# Mutational analysis of a minibinder against a DUF192 protein

The target is a DUF192 domain-containing protein from Eubacteriales.

Target sequence: MTTVSLENFRTGETIASSVMYADSFWPRLRGLLGRSPLKPYEGLWLIPCQQVHMFGMKYSLSIWFINSRGEVCYILDQLKPGKISPHIKEASSILELPVGWAQKTGTRVGDVLIQSVNH

Starting binder sequence: ESILDLLEERVNDAESNEEVEILFARIMALFKQASRKDKLEFIGIVEELIERLDERRKGVVERALQEFKEDVQ

Modelled complex:
């Protein structure tokens, strides 16, 4: 399973140092079946994805919708257990981060995320 | 940990059969987009899971298994 680091281009803030890349059935299933709340600077990047459910979850998340240009196009900075996000047609992927992470990092709709592959 | 081990842990740790139903509904959303090869492999994993479960959980997982099999048709 590949992990990546993410930085906000505009602010220079580190968004995450360990984002698990979930782009096919088995990694997505493994991510769905693991585990504890995300620790600070962890994340899960669901590709492709335009909507998420929090059914069966026991903790809240920050949910960022990313369009095909790599821009953040919609943010739910606290999506609670048992809730469902809107379906965002513009989105091509969804990034799951610790709750409140957009506020913490100063990230806004329109921001571009820079990624690099961890070794 | 194998997918089978993770599934077994989640099913055994669930507080109710309803939580298990919700878990498998989320899995179905992924499963529908999977290749036929992956679908068949996952079905085999669920069949093996059922053999490991106690009676209180078998029924709900067997119903989920039937839904997965129907989708592959």

All structures and binding effects described here come from computation rather than measurement.

## 1. E15->Q and L30->Y

The first variant pairs E15->Q with L30->Y. Binder E15 lies in a loop with no stable target contact, while L30, in helix 2, rests against target F25, R28 and L29. The prediction for the pair: no change in binding.

Q15 also stays off the target, and Y30 keeps target F25 and R28 while trading L29 for L32. The ring appears to exchange one nonpolar contact for a similar one. The starting design remains the incumbent, the best design so far and the basis for the next variant.

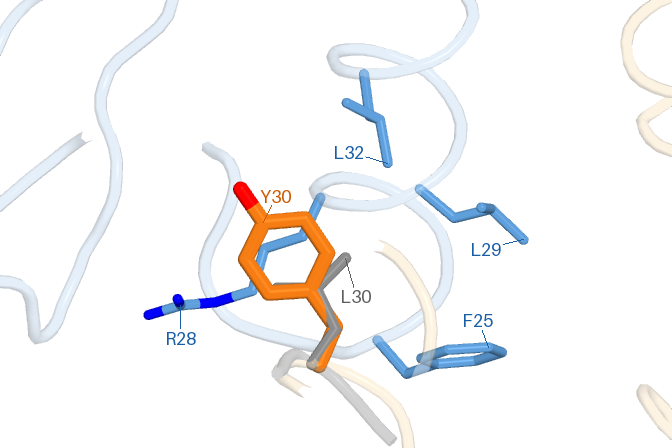
L30->Y beside target F25, R28, L29 and L32, with the old side chain in gray, the new one in orange and target residues in blue. Here and below, any dashes link polar atoms that lie close in one sampled model; the text goes by what most predictions agree on, which may be fewer bonds.

## 2. I22->L

Binder I22, in helix 2, lies against target F55. With I22->L, binding to the target holds steady, per the model.

L22 makes no lasting target contact, and binder R10 stops packing against target L33. These contacts seem to contribute little in this arrangement. The incumbent keeps I22.

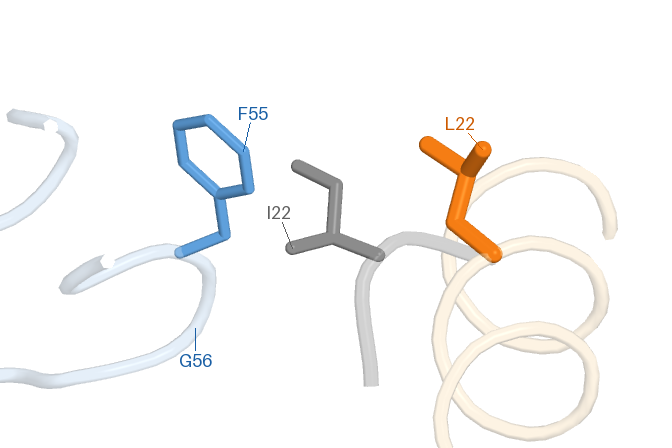
I22->L with target F55 and G56.

## 3. I22->F and L30->V

Both mutations fall in binder helix 2, where I22 meets target F55 and L30 meets target F25, R28 and L29. As a result of I22->F and L30->V, predicted affinity holds.

F22 stays on target F55, and the shorter V30 retains target F25 and R28 but not L29. Binder D13 gains a salt bridge to target R35. The mutations may each be neutral or may offset one another, and neither is carried forward.

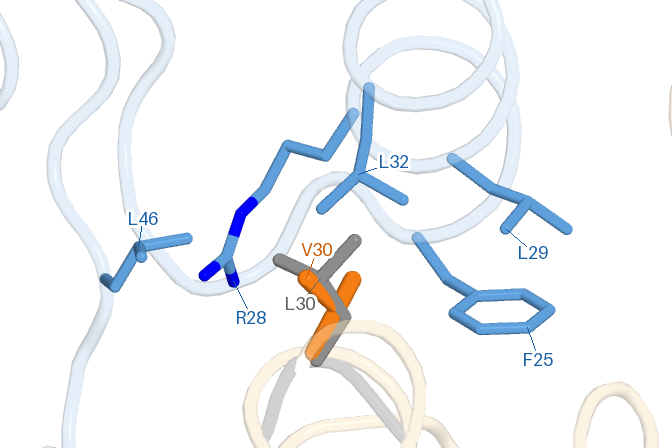
L30->V with target F25, R28, L29, L32 and L46, the old binder superimposed on the new pose.

## 4. I3->Y

Binder I3, in helix 1, sits among target W26, L29, R30 and L33. The modelled result of I3->Y: no change in binding.

Y3 still touches target W26, L29 and R30 and adds a hydrogen bond to the W26 backbone, but it loses L33. The polar gain plausibly balances the lost packing. I3 is retained.

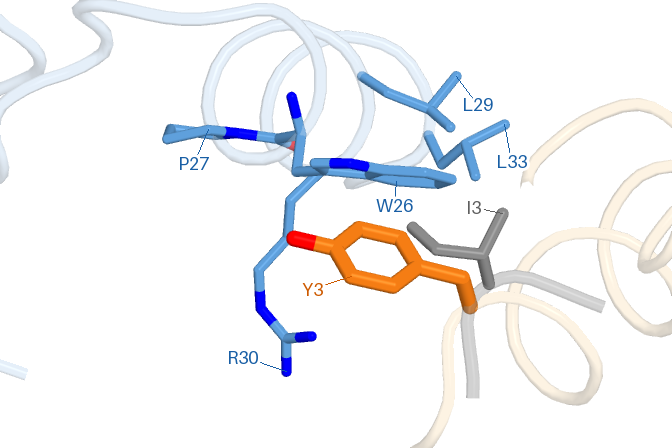
I3->Y among target W26, P27, L29, R30 and L33.

## 5. L23->A

Binder L23, in helix 2, only grazes target L32 and L33. When L23->A is tried, computed binding holds steady.

A23 has no persistent contact with the target. Shortening the side chain probably costs little because the leucine is marginal to the interface in this pose. The incumbent is unchanged.

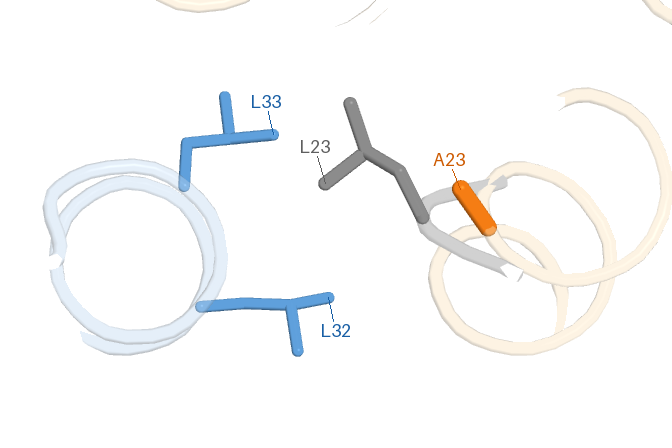
L23->A near target L32 and L33.

## 6. D38->W

Binder D38, in helix 3, lies against target W26 and hydrogen-bonds to it. Following D38->W, affinity is predicted to hold.

W38 contacts target F25 and W26 without the hydrogen bond. Added aromatic packing may simply compensate for the polar interaction it replaces. D38 stays.

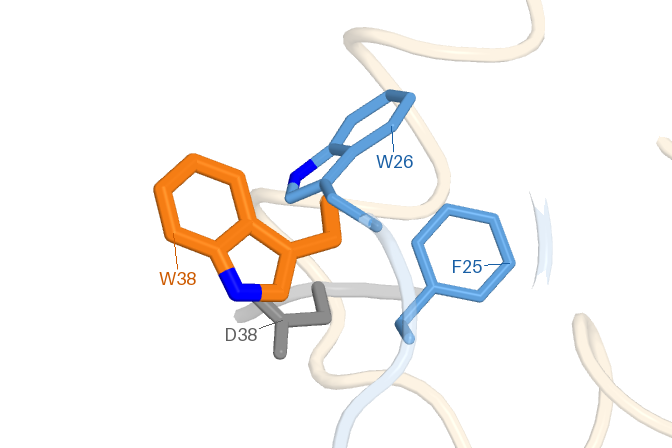
D38->W with target F25 and W26.

## 7. L30->Y

This variant carries L30->Y alone, replacing the helix 2 leucine that touches target F25, R28 and L29. The prediction: neither a better nor a worse binder.

Y30 again contacts target F25, R28 and L32, and binder L23 now settles against target L32 as well. Together with variant 1, this suggests that the site accommodates a ring but does not reward bulk alone. The mutation is not kept.

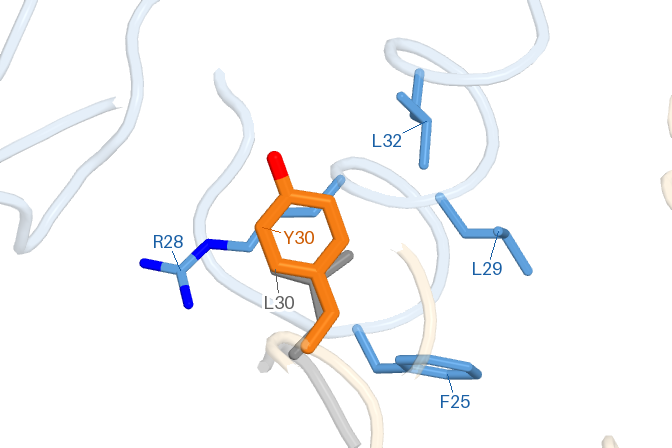
L30->Y with target F25, R28, L29 and L32.

## 8. R26->I and L30->Q

In binder helix 2, R26 lies along target L32 and F55 and hydrogen-bonds to the F55 backbone, while L30 touches target F25, R28 and L29. With R26->I and L30->Q, binding to the target rises, per the model.

I26 contacts target L32, H53 and F55, and Q30 contacts target F25 and R28. Binder R10 loses its packing and backbone hydrogen bond with target L33, and binder I22 leaves target F55. A compact hydrophobic residue may suit the surface around target H53 better than a long charged one, although this variant cannot separate the two mutations. Both pass into the new incumbent.

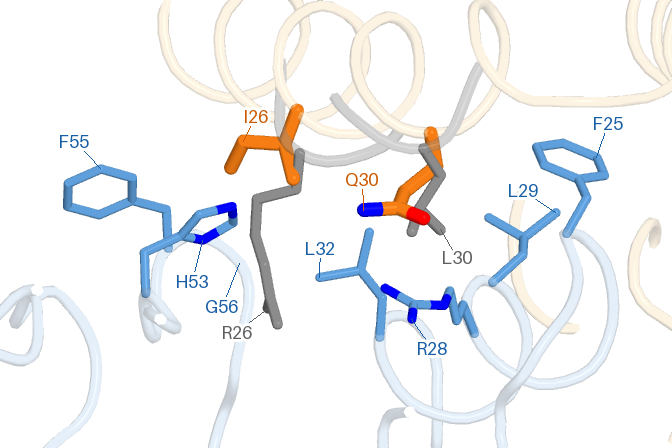
R26->I and L30->Q with target F25, R28, L29, L32, H53, F55 and G56.

## 9. R10->Q

In the incumbent, binder R10 of helix 1 touches target G56 and hydrogen-bonds to the backbone of target L32 and G56. As a result of R10->Q, predicted affinity increases.

Q10 lies against target L33 and F55 and hydrogen-bonds to their backbones. Binder E19, I22 and L23 gain contacts with target F55, I84 and H53, respectively, while binder I26 loses target F55. The shorter, neutral side chain probably lets helix 2 engage more of the target. This variant becomes the incumbent.

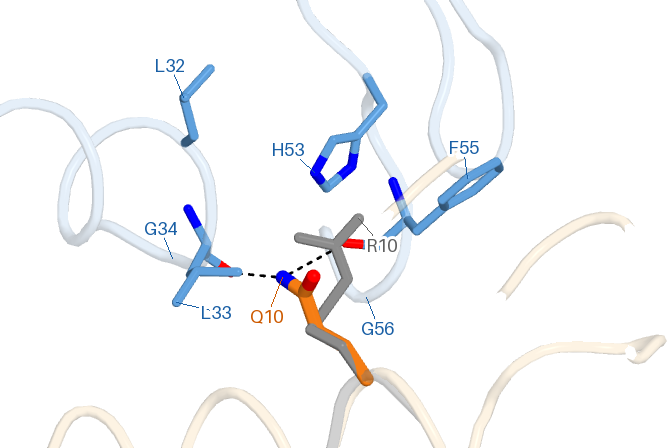
R10->Q with target L32, L33, G34, H53, F55 and G56, the old binder superimposed on the new pose.

## 10. Q10->R and F42->Y

Binder Q10 engages target L33 and F55, and binder F42, in helix 3, rests on target F25, W26 and L29. The prediction for Q10->R with F42->Y: a worse binder.

R10 touches target L33 and hydrogen-bonds to the backbone of target L32, L33 and G56. Y42 keeps target F25 and L29 but loses W26. The helix 2 contacts gained in variant 9 disappear, though binder I26 regains target F55 and binder F31 meets target F25. Restoring arginine likely contributes, given variant 9, but the effect of Y42 is unresolved. Neither mutation is kept.

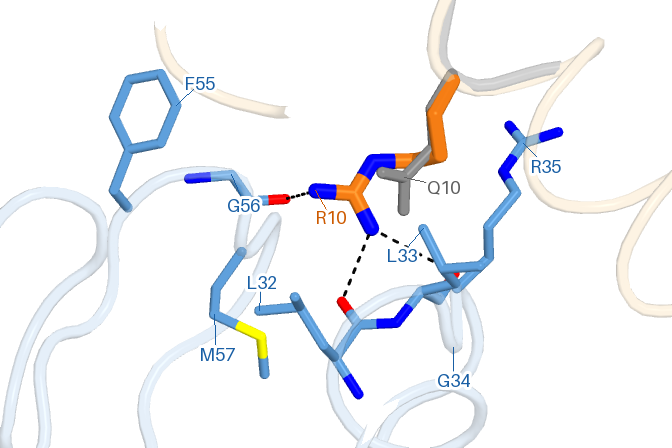
Q10->R with target L32, L33, G34, R35, F55, G56 and M57, the old binder superimposed on the new pose.

## 11. K32->R

Binder K32, in helix 2, has no stable contact with the target. When K32->R is tried, modelled binding holds steady.

R32 does not engage the target either, and it preserves the positive charge, which presumably explains the neutral result. The incumbent keeps K32.

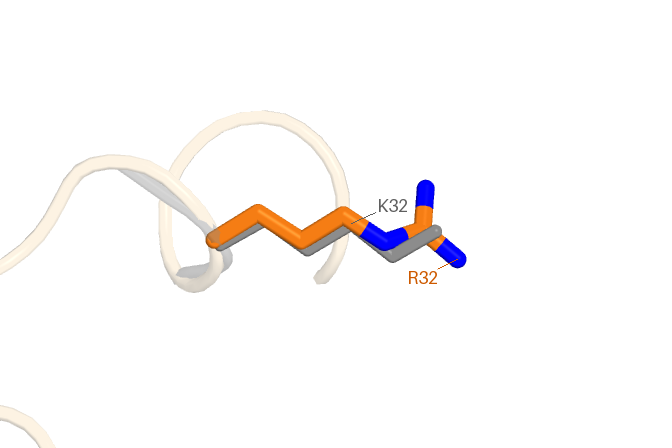
K32->R, with no target residue near enough to be drawn.

## 12. E19->R

Binder E19, in helix 2, leans on target F55. After E19->R, computed affinity holds.

R19 maintains that contact and adds a hydrogen bond to the backbone of target G82. The sign of the charge seems unimportant here, perhaps because either side chain can offer its aliphatic portion to the ring. E19 is retained.

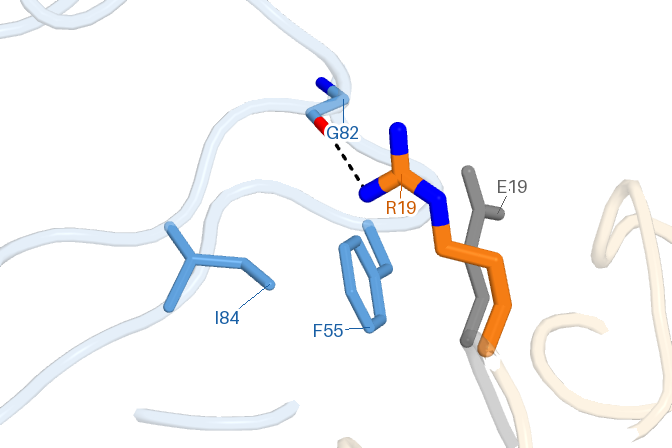
E19->R with target F55, G82 and I84.

## 13. L23->Y

Binder L23, in helix 2, now sits against target H53 and F55. The computed result of L23->Y: a worse binder.

Y23 keeps both contacts and also reaches target L33, but binder Q10 no longer packs against target F55. The larger ring may crowd this part of the interface, a problem that alanine would not have posed in the starting design. The incumbent stands.

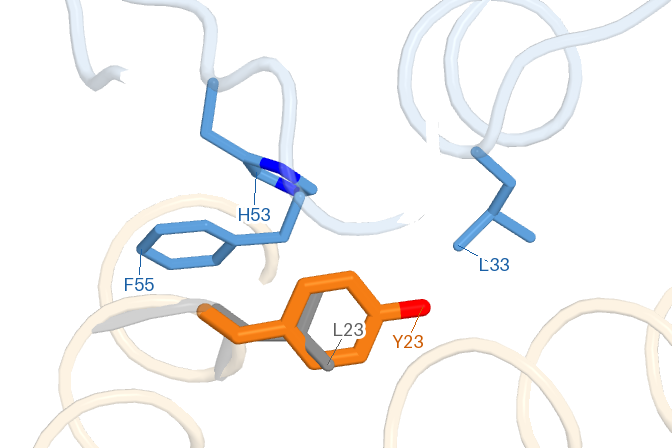
L23->Y with target L33, H53 and F55.

## 14. E19->F and E41->Y

Binder E19 in helix 2 touches target F55, and binder E41 in helix 3 touches target W26. With E19->F and E41->Y, binding to the target drops sharply, per the model.

The binder cannot be placed reliably on the target, so there are no contacts to explain the loss or to assign it to either mutation. Both glutamates stay.

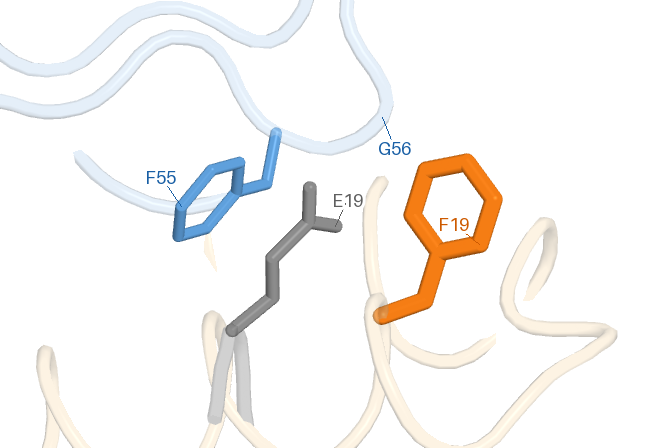
E19->F with target F55 and G56, the variant superimposed on the earlier design's pose.

## 15. Q30->E

In the incumbent, binder Q30 of helix 2 contacts target F25 and L32 and hydrogen-bonds to target R28 and the backbone of target P48. As a result of Q30->E, predicted affinity decreases.

E30 touches target F25 and R28 and forms a salt bridge with R28, and binder D13 gains one with target K58. However, the contacts with target P48 and L32 are gone. An amide can donate a hydrogen bond to a backbone carbonyl, whereas a carboxylate cannot and is more costly to remove from water. These penalties probably outweigh the salt bridges. Q30 is retained.

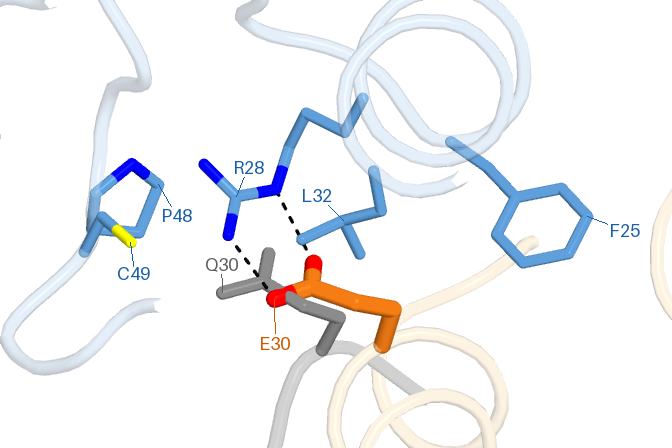
Q30->E with target F25, R28, L32, P48 and C49.

## 16. E1->Q and Q30->L

Binder E1, in the N-terminal loop, hydrogen-bonds through its backbone to target R30. Binder Q30 touches target F25 and L32 and bonds to target R28 and P48. The prediction for E1->Q with Q30->L: a worse binder.

Q1 preserves the backbone bond. L30 lies against target F25, R28 and L32 without hydrogen bonds, and binder D38 loses contact with target F25. The missing polar contacts at position 30 are the likelier cause, although that mutation is not isolated. The incumbent is unchanged.

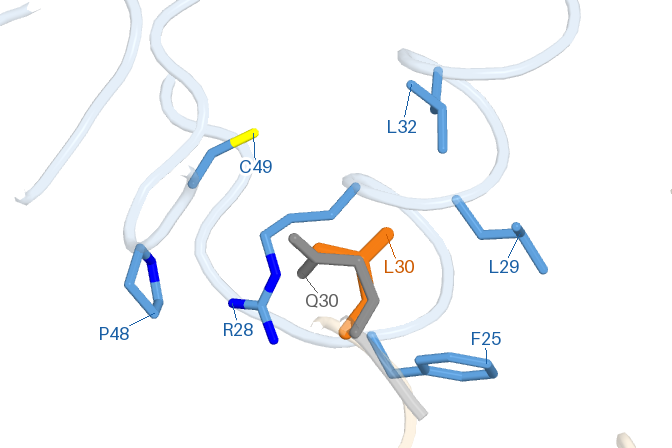
Q30->L with target F25, R28, L29, L32, P48 and C49.

## 17. Q10->L

Binder Q10, in helix 1, rests against target L33 and F55 and hydrogen-bonds to both backbones. When Q10->L is tried, binding to the target rises sharply, per the model.

L10 contacts only target F55. Binder Q33 gains target P48, while binder I3 and L7 leave target L33 and binder I26 leaves target L32. Leucine may cover the phenyl ring without the cost of burying a polar group, as glutamine or arginine would have to, but the contacts alone do not explain the size of the gain. This variant becomes the incumbent.

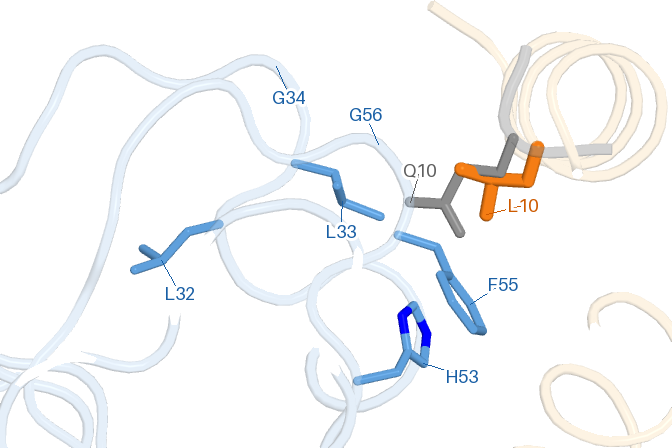
Q10->L with target L32, L33, G34, H53, F55 and G56.

## 18. I26->R

Binder I26, in helix 2, now lies against target Q51 and H53. As a result of I26->R, predicted affinity decreases greatly.

The binder shifts on the target, and R26 resumes its original contacts with target L32 and F55, including the backbone hydrogen bond. Binder I3, L7 and L10 gain target L33, but binder I22 loses target I84 and binder L23 loses target H53 and F55. Arginine appears to unseat helix 2, and this single mutation supports a role for I26 in the gain of variant 8. I26 stays.

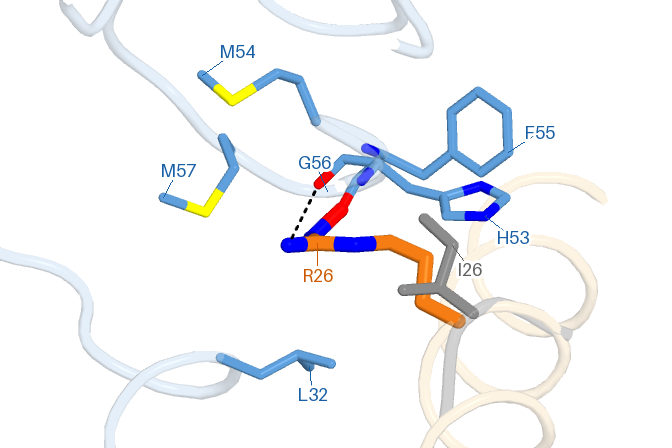
I26->R with target L32, H53, M54, F55, G56 and M57, the old binder superimposed on the new pose.

## 19. D54->P

Binder D54 lies in a loop and makes no lasting target contact. The modelled result of D54->P: a worse binder.

P54 also stays off the target. Binder I3, L7 and L10 gain target L33, while binder Q30 stops packing against target R28. Proline restricts the backbone and could alter how the helices sit, but the contacts give no direct explanation. The mutation is not kept.

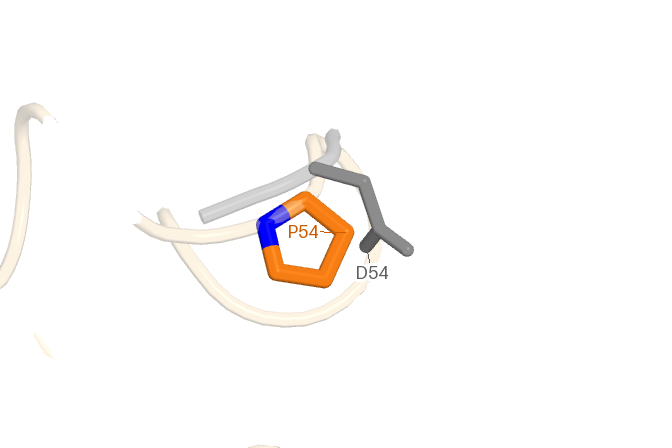
D54->P, with no target residue near enough to be drawn.

## Final design and target preferences

The best design is variant 17, which carries R10->L, R26->I and L30->Q relative to the start. It is predicted to bind far better than the starting design, and its interface is modelled with confidence.

Final binder sequence: ESILDLLEELVNDAESNEEVEILFAIIMAQFKQASRKDKLEFIGIVEELIERLDERRKGVVERALQEFKEDVQ

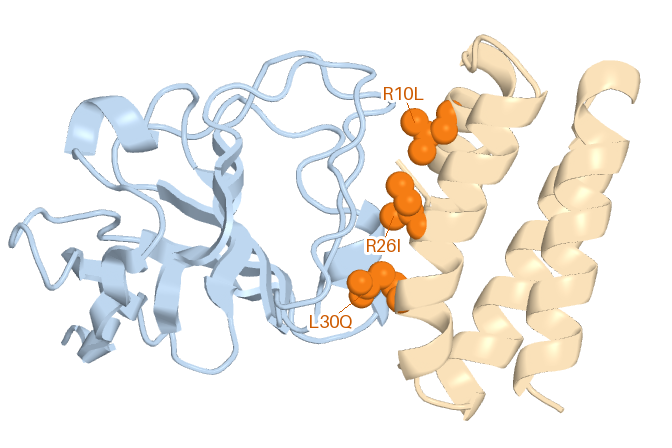
The whole final complex, with the target in pale blue, the binder in pale orange and the side chains that differ from the start as orange spheres.

The predictions favor a binder that spans two regions of the target. The helical patch of target F25, W26 and L29 is covered by binder I3, I27, F31, A34, D38, E41, F42 and I45. This largely nonpolar contact is present from the start, and larger aromatics at binder positions 3 and 38 bring no predicted benefit.

The modelled gains arise mainly along the target loops bearing P48, Q51, H53, F55 and I84. Here the predictions favor medium-sized aliphatic side chains: leucine at binder position 10 against target F55, and isoleucine at position 26 against target Q51 and H53, with binder I22 and L23 completing the surface. At binder position 30 they favor glutamine, whose neutral amide links target R28 and the backbone of target P48.

The predictions disfavor arginine at binder positions 10 and 26, tyrosine at 23, glutamate at 30, proline at 54, and the pairing of F19 with Y41. Added hydrogen bonds, salt bridges or packing on target L33 do not reliably improve computed binding, and the close seating of helix 2 against the target loops appears to matter more.